The starting design was a 63-residue minibinder with two helices and an N-terminal loop, set against a largely helical patch of an MmcQ-like protein from Chitinophaga. Structures and binding outcomes alike were computed, and none was measured.

Target sequence: MFELIKEYCLSLPAVAVKEKRNGGLYFSVYDRLFCILYQDAPQQVAFKCTPEVFHFLISRPAIVPAPQLARYHWVQLERSDVFPFSDLAMQIHAAYDMERKAGEPQVNVIPVPRSAPAIYFPTR

Starting binder sequence: MSFGTFPPETQRVMLRLSKLWYRRLRRALRDAPNGSEAERAEIRRDIRRARRAMRELRRALAA

In silico complex, binder last:
């Protein structure tokens, strides 16, 4: 399970990974952290949630508020195999997508006024 | 949340890794015939979920 989730995290567009002294792999997109994989046994997994998903997940066995990150609605799985692979991959993608959207660089777009001629670039 | 909301490249990675996980679960069930009934039941449940996820990913990629 753990190695498959690691491979999945590495496959995400624009992802960066840093290994910290605690043995954790810290995954970010646009410098925004979304997932932590702890390599040492029991190989725990932490990821960011919406508030609604956070409260639902921490009510379940083997899922706790992530230490020091619970105020940001992070959960920590006590084992990497708490979920089936596809369910865990979906949760991690939701975390990634949330942080990607929040950190995505703004494209310089010149607003086209409704009364102005659309003469120098496509409105699409 | 459905798999169809993810980019096609992400769906392909999820499908490939779901197949590897499914094969690992099938091997675990085959290689532990005398495992506890609760343990074997969990593996069978996870096999069913993996098969369902693979079917859904194939449908999403075919759309």
């Amino acid at each position: 399970m753990f190695e498959l989730i690691k491979e999945y995290c590495l496959s995400l567009p624009a992802v960066a990974v840093k290994e910290k002294r605690n043995g954790g792999l810290y995954f970010s997109v646009y410098d925004r952290l979304f997932c932590i994989l702890y390599q040492d046994a029991p190989q725990q997994v932490a990821f960011k949630c919406t508030p609604e998903v956070f409260h639902f997940l921490i009510s379940r066995p083997a899922i706790v508020p992530a230490p020091q990150l619970a105020r940001y609605h992070w959960v920590q799985l006590e084992r990497s195999d708490v979920f089936p692979f596809s369910d865990l991959a979906m949760q991690i993608h939701a975390a990634y997508d949330m942080e990607r959207k929040a950190g995505e660089p703004q494209v310089n777009v010149i607003p086209v006024p409704r009364s102005a001629p659309a003469i120098y670039f496509p409105t699409r | 949340m459905s798999f169809g909301t993810f980019p096609p490249e992400t769906q392909r990675v999820m499908l490939r890794l779901s197949k590897l996980w499914y094969r690992r679960l099938r091997r675990a069930l085959r290689d532990a015939p005398n495992g506890s009934e609760a343990e074997r039941a969990e593996i069978r449940r996870d096999i069913r979920r993996a098969r369902r996820a693979m079917r859904e990913l194939r449908r999403a990629l075919a759309a």

The binder's loop lay across target Met90 and His93, and its first helix ran along target Leu4, Tyr8 and Phe85. Two salt bridges joined binder Arg16 to target Glu7 and binder Arg49 to target Asp87. Every mutation below was made in the binder, on the best design so far.

## Trp21 to Phe

Trp21, in the first helix, rested against target Met1, Leu4 and Phe85. Mutation to Phe appeared to impair predicted binding. The variant could not be placed reliably, suggesting that an aromatic ring alone was not enough here.

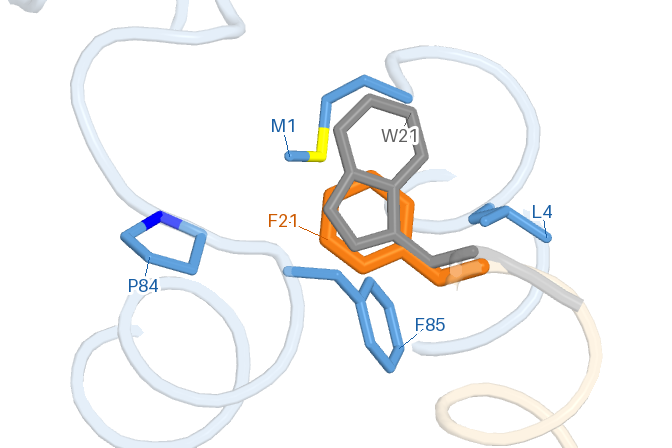
Trp21 to Phe near target Met1, Leu4 and Phe85, with the old side chain gray, the new one orange and target residues blue. Here and below, any dashes link polar atoms that lie close in one sampled model; a bond that most other predictions lack is treated as absent in the text.

## Trp21 to Arg

The same Trp21 was next changed to Arg. Relative to the starting design, this sharply lowered predicted affinity. No dependable pose emerged; a flexible, charged chain probably suited the nonpolar patch poorly.

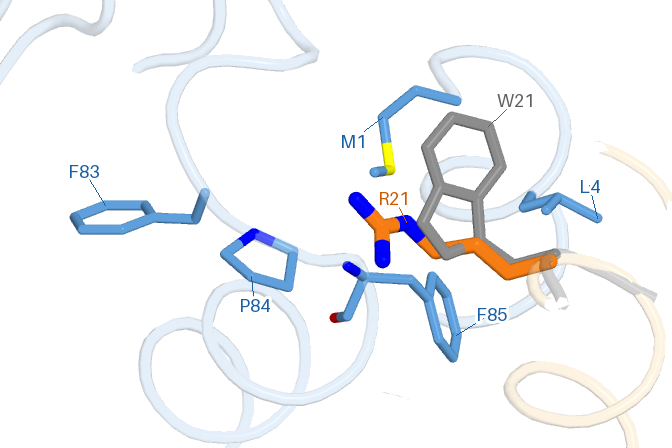
Trp21 to Arg, overlaid on the earlier pose, near target Met1, Leu4 and Phe85.

## Leu17 to Val

Leu17, in the first helix, lay against target Glu7, Tyr8 and Phe85. Mutation to Val was evaluated, and the prediction was strongly unfavorable. The placement became uncertain, perhaps because the shorter, beta-branched Val could not fill the space between these residues.

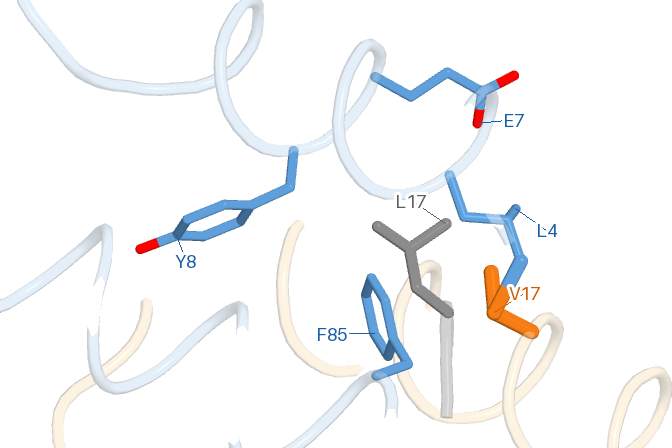
Leu17 to Val near target Glu7, Tyr8 and Phe85.

## Phe6 to Met

Phe6, in the loop, contacted target Met90 and His93. According to the prediction, the Met variant bound far better than the starting design, and it became the best design so far. Met6 kept both partners, so a pliable aliphatic chain may simply have fitted them better than a rigid ring.

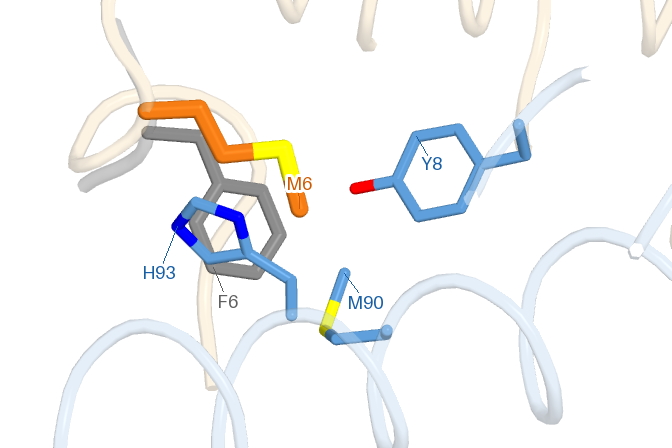
Phe6 to Met near target Met90 and His93.

## Thr10 to Asp

Thr10, early in the first helix, leaned on target Tyr8. Mutation to Asp appeared to impair modelled binding severely. The variant lacked a reliable pose, plausibly because a carboxylate is costly to shield from water beside an aromatic ring.

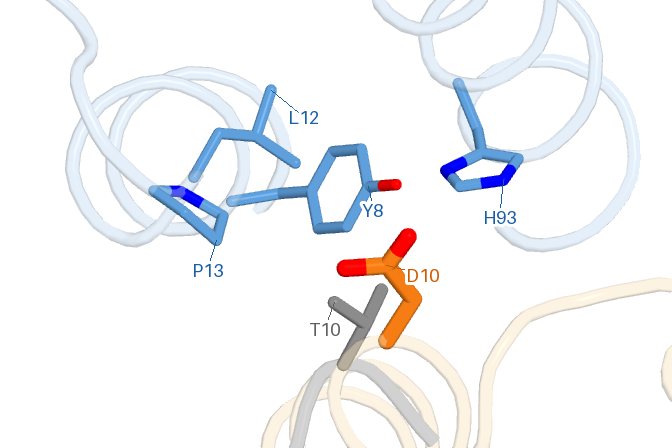
Thr10 to Asp near target Tyr8 and His93.

## Ser2 to Val, Phe3 to Met

In the loop, Ser2 grazed target Met90 and Phe3 pressed against it. Changing Ser2 to Val and Phe3 to Met greatly lowered predicted affinity from that of the best design so far. The contacts remained alike, so they neither explained the loss nor identified the mutation responsible.

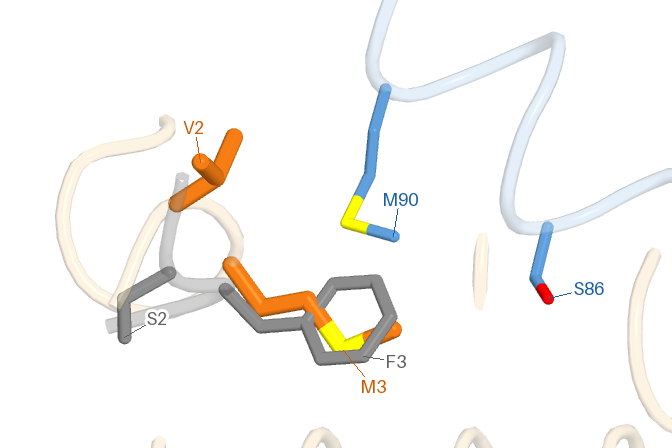
Ser2 to Val and Phe3 to Met near target Ser86 and Met90.

## Ser2 to Ile, Ser18 to Tyr

Ser2 was changed to Ile, and Ser18, which brushed target Phe85 from the first helix, to Tyr. The computed verdict was strongly unfavorable. No convincing pose was found. Either larger side chain might have crowded the interface.

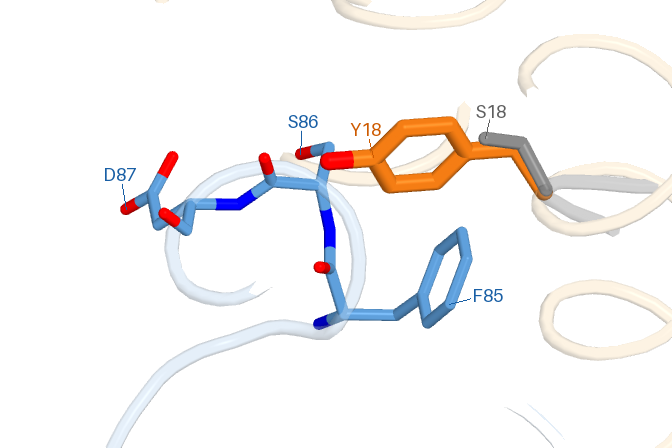
Ser18 to Tyr, overlaid on the earlier pose, near target Phe85, Ser86 and Asp87.

## Met1 to Ser

The binder's Met1 touched target Met90 and Ala94. The Ser variant was predicted to bind about as well as the best design so far, which stood. Ser1 reached Met90 but not Ala94, implying that the latter contact contributed little.

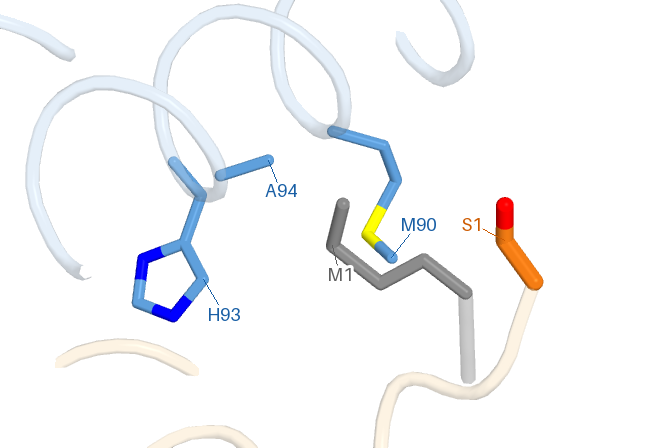
Binder Met1 to Ser near target Met90 and Ala94.

## Ala53 to Pro

Ala53, in the second helix, made slight contact with target Ser86. Mutation to Pro appeared to leave predicted binding essentially unchanged and was not kept. Pro53 sat more closely against Ser86, but binder Arg49 lost its salt bridge to target Asp87; the two effects may have cancelled.

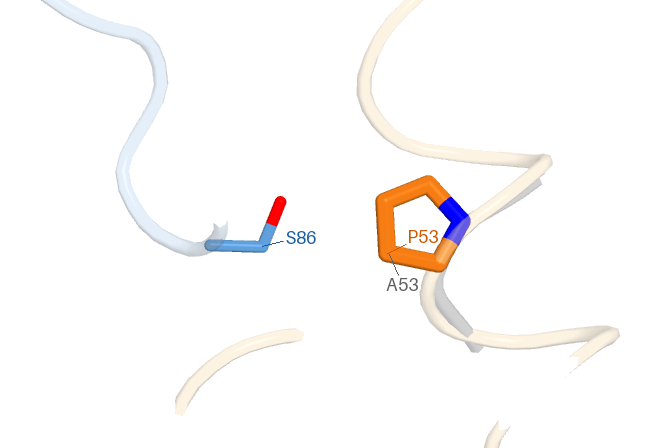
Ala53 to Pro near target Ser86.

## Arg16 to Glu, Ala53 to His

Arg16, the partner of target Glu7, became Glu, while Ala53, beside target Ser86, became His. Against the best design so far, predicted affinity fell steeply. The pose was unresolved. Repulsion in place of a salt bridge was a plausible cause, although His53 could also have contributed.

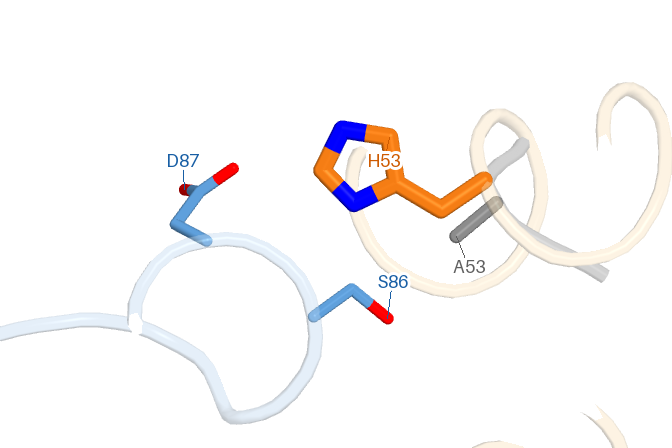
Ala53 to His near target Ser86 and Asp87.

## Leu17 to Arg

Leu17, against target Glu7, Tyr8 and Phe85, was changed to Arg. The prediction was strongly unfavorable. No reliable placement remained, and any attraction to Glu7 presumably failed to repay the cost of putting a charge between aromatic residues.

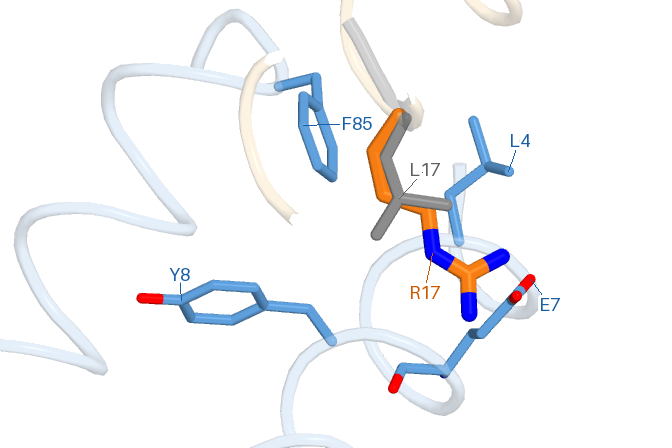
Leu17 to Arg, overlaid on the earlier pose, near target Glu7, Tyr8 and Phe85.

## Asp46 to His

Asp46, in the second helix, only skimmed target Pro84. According to the prediction, the His variant bound better, and it became the best design so far. His46 settled against Pro84. Its ring probably offered proline a better surface, and removing a negative charge near target Asp81 may also have helped.

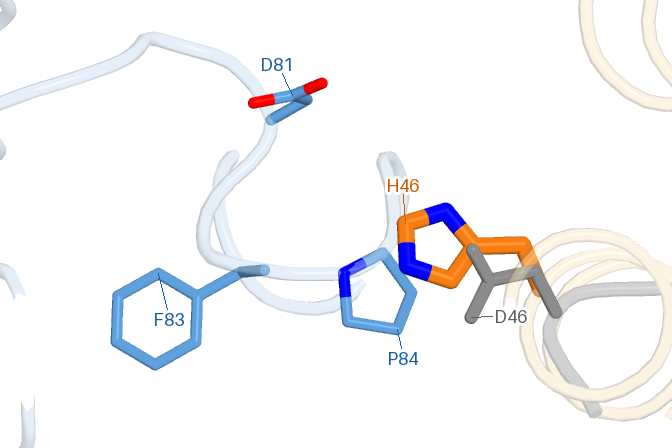
Asp46 to His near target Asp81, Phe83 and Pro84.

## Leu17 to Gln

Leu17, still against target Glu7, Tyr8 and Phe85, was changed to Gln. This appeared to weaken predicted binding greatly. The binder adopted a different pose, with Gln17 against target Ala94, suggesting that a polar amide could not replace leucine in its original seat.

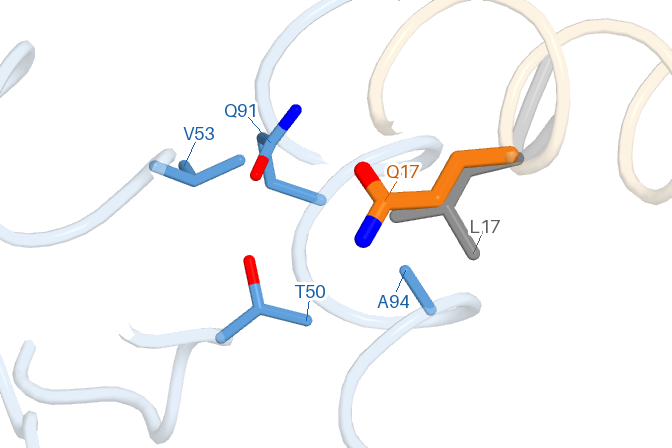
Leu17 to Gln, with the old binder overlaid on the new pose, near target Gln91 and Ala94.

## Leu17 to Gln, Ala53 to Asn

The same Leu17 to Gln mutation was paired with Asn in place of Ala53, next to target Ser86. Predicted affinity lay far below that of the best design so far. The pose again shifted, with Gln17 on target Ala94 and Asn53 hydrogen-bonded to target Asp87. That bond evidently did not compensate for Gln17.

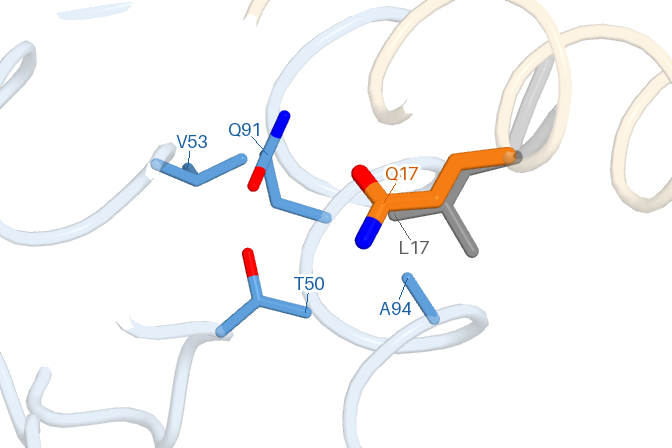
Leu17 to Gln, with the old binder overlaid on the new pose, near target Thr50, Val53, Gln91 and Ala94.

## Met6 to Leu, Ala60 to Leu

Met6, against target Met90 and His93, and Ala60, which had no steady target contact in the second helix, both became Leu. The prediction was favorable, and this became the best design so far. Leu6 kept both partners, Leu60 stayed clear of the target, and binder Met14 gained a contact with target Ser86. A closer fit at position 6 or a steadier helix might explain the gain, but neither mutation was tested alone.

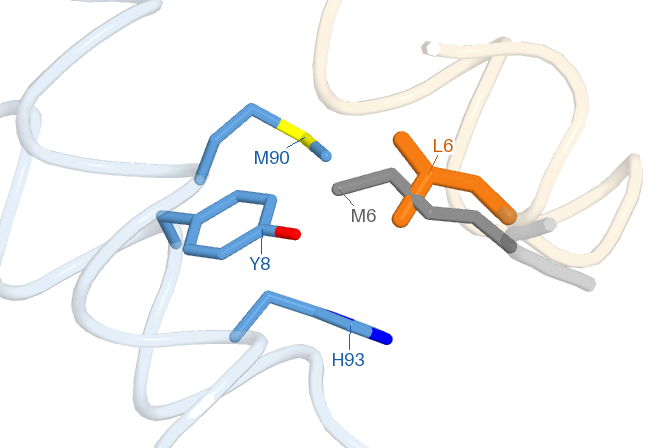
Met6 to Leu near target Met90 and His93.

## Ser2 to Val, Ala53 to Tyr

Ser2 and Ala53, lightly touching target Met90 and Ser86 respectively, became Val and Tyr. The variant was predicted to bind far worse than the best design so far. Its placement was uncertain. Tyr53 may have been too bulky, though Val2 had also appeared in an earlier unfavorable pair.

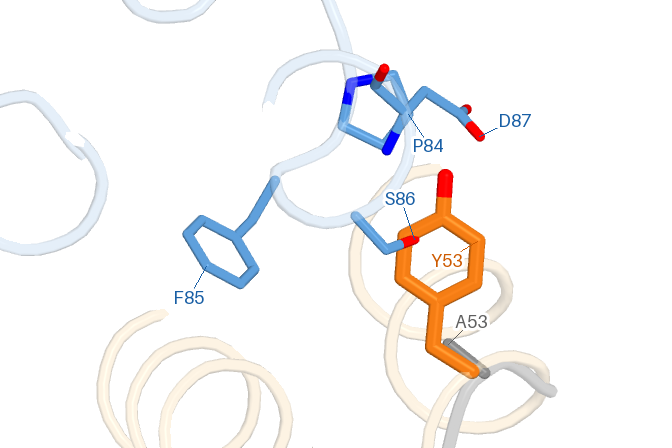
Ala53 to Tyr, overlaid on the earlier pose, near target Ser86 and Asp87.

## Met1 to Arg, Trp21 to Ile

Binder Met1, on target Met90, became Arg, and Trp21, on target Met1, Leu4 and Phe85, became Ile. The pair appeared to impair modelled binding severely. No dependable pose was obtained. Earlier results cast suspicion on the loss of Trp21, but the new charge could not be excluded.

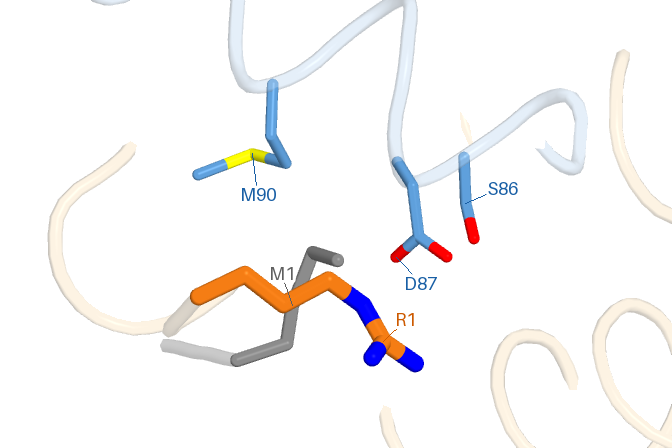
Binder Met1 to Arg, overlaid on the earlier pose, near target Asp87 and Met90.

## Trp21 to His

Trp21, against target Met1, Leu4 and Phe85, was changed to His. Predicted affinity stayed near that of the best design so far, which was retained. His21 kept all these partners, and binder Arg49 gained packing against target Asp87. Unlike Phe, His shares with Trp an aromatic ring bearing an NH group, which may matter, although the contacts did not show why.

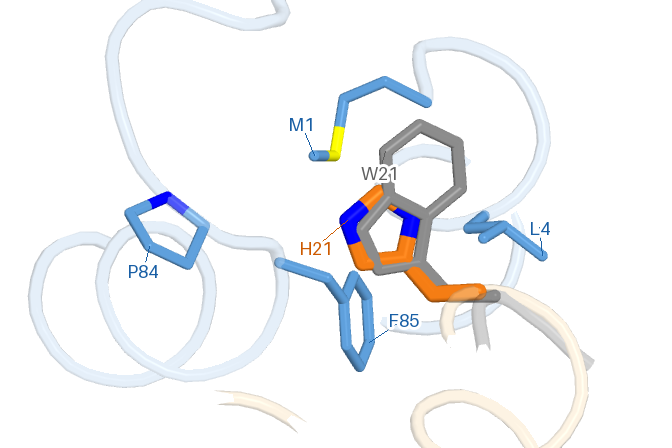
Trp21 to His near target Met1, Leu4 and Phe85.

## Leu20 to Arg

Leu20, in the first helix, lay against target Leu4. Mutation to Arg was predicted to be neutral and was not kept. Arg20 still touched Leu4 and added a salt bridge to target Glu7, whose benefit was perhaps offset by the cost of partly removing the charges from water.

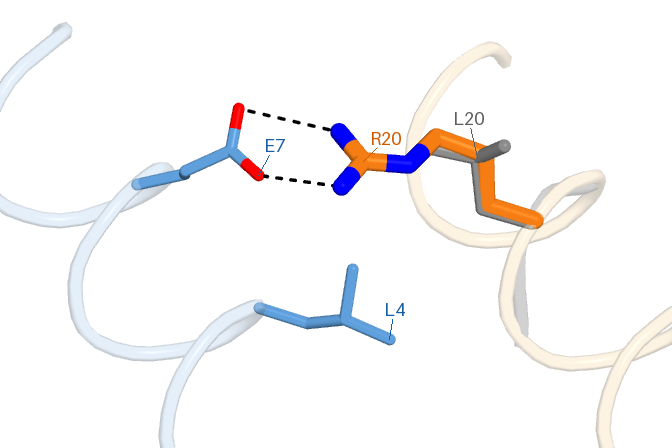
Leu20 to Arg near target Leu4 and Glu7.

## The resulting design

The best design overall carried Phe6 to Leu, Asp46 to His and Ala60 to Leu. It was predicted to bind far better than the starting design, with a confidently modelled interface.

Final binder sequence: MSFGTLPPETQRVMLRLSKLWYRRLRRALRDAPNGSEAERAEIRRHIRRARRAMRELRRLLAA

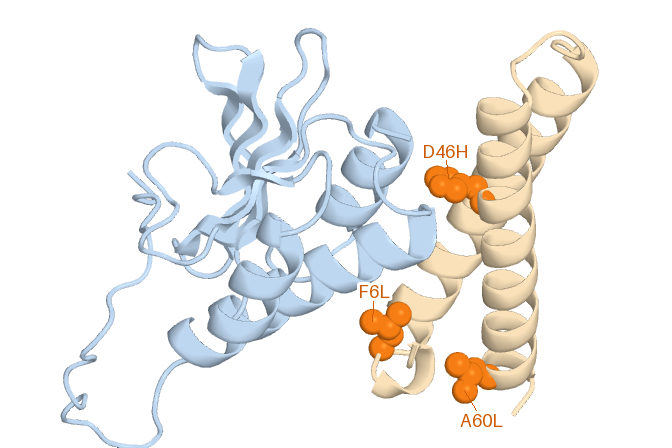
The final complex, with the target pale blue, the binder pale orange and the side chains that differ from the start as orange spheres.

The predictions favored a mainly nonpolar first-helix face against target Leu4, Tyr8 and Phe85. On the binder, that meant Leu at position 17 rather than a shorter, polar or charged residue, Trp or His at 21 rather than Phe or Arg, and Thr rather than Asp at 10, with Met14 reaching toward target Met90. They also favored aliphatic Met or Leu at position 6, against target Met90 and His93, and His at 46, against target Pro84.

Binder Arg16 and Arg49 complemented target Glu7 and Asp87, though neither was mutated alone. Ser at position 1, Arg at 20 and Pro at 53 were tolerated without predicted gain. Larger residues at positions 2 and 18, aromatic ones at 53, Met at 3 and Glu at 16 appeared only in unfavorable pairs, so they warrant caution without individual blame.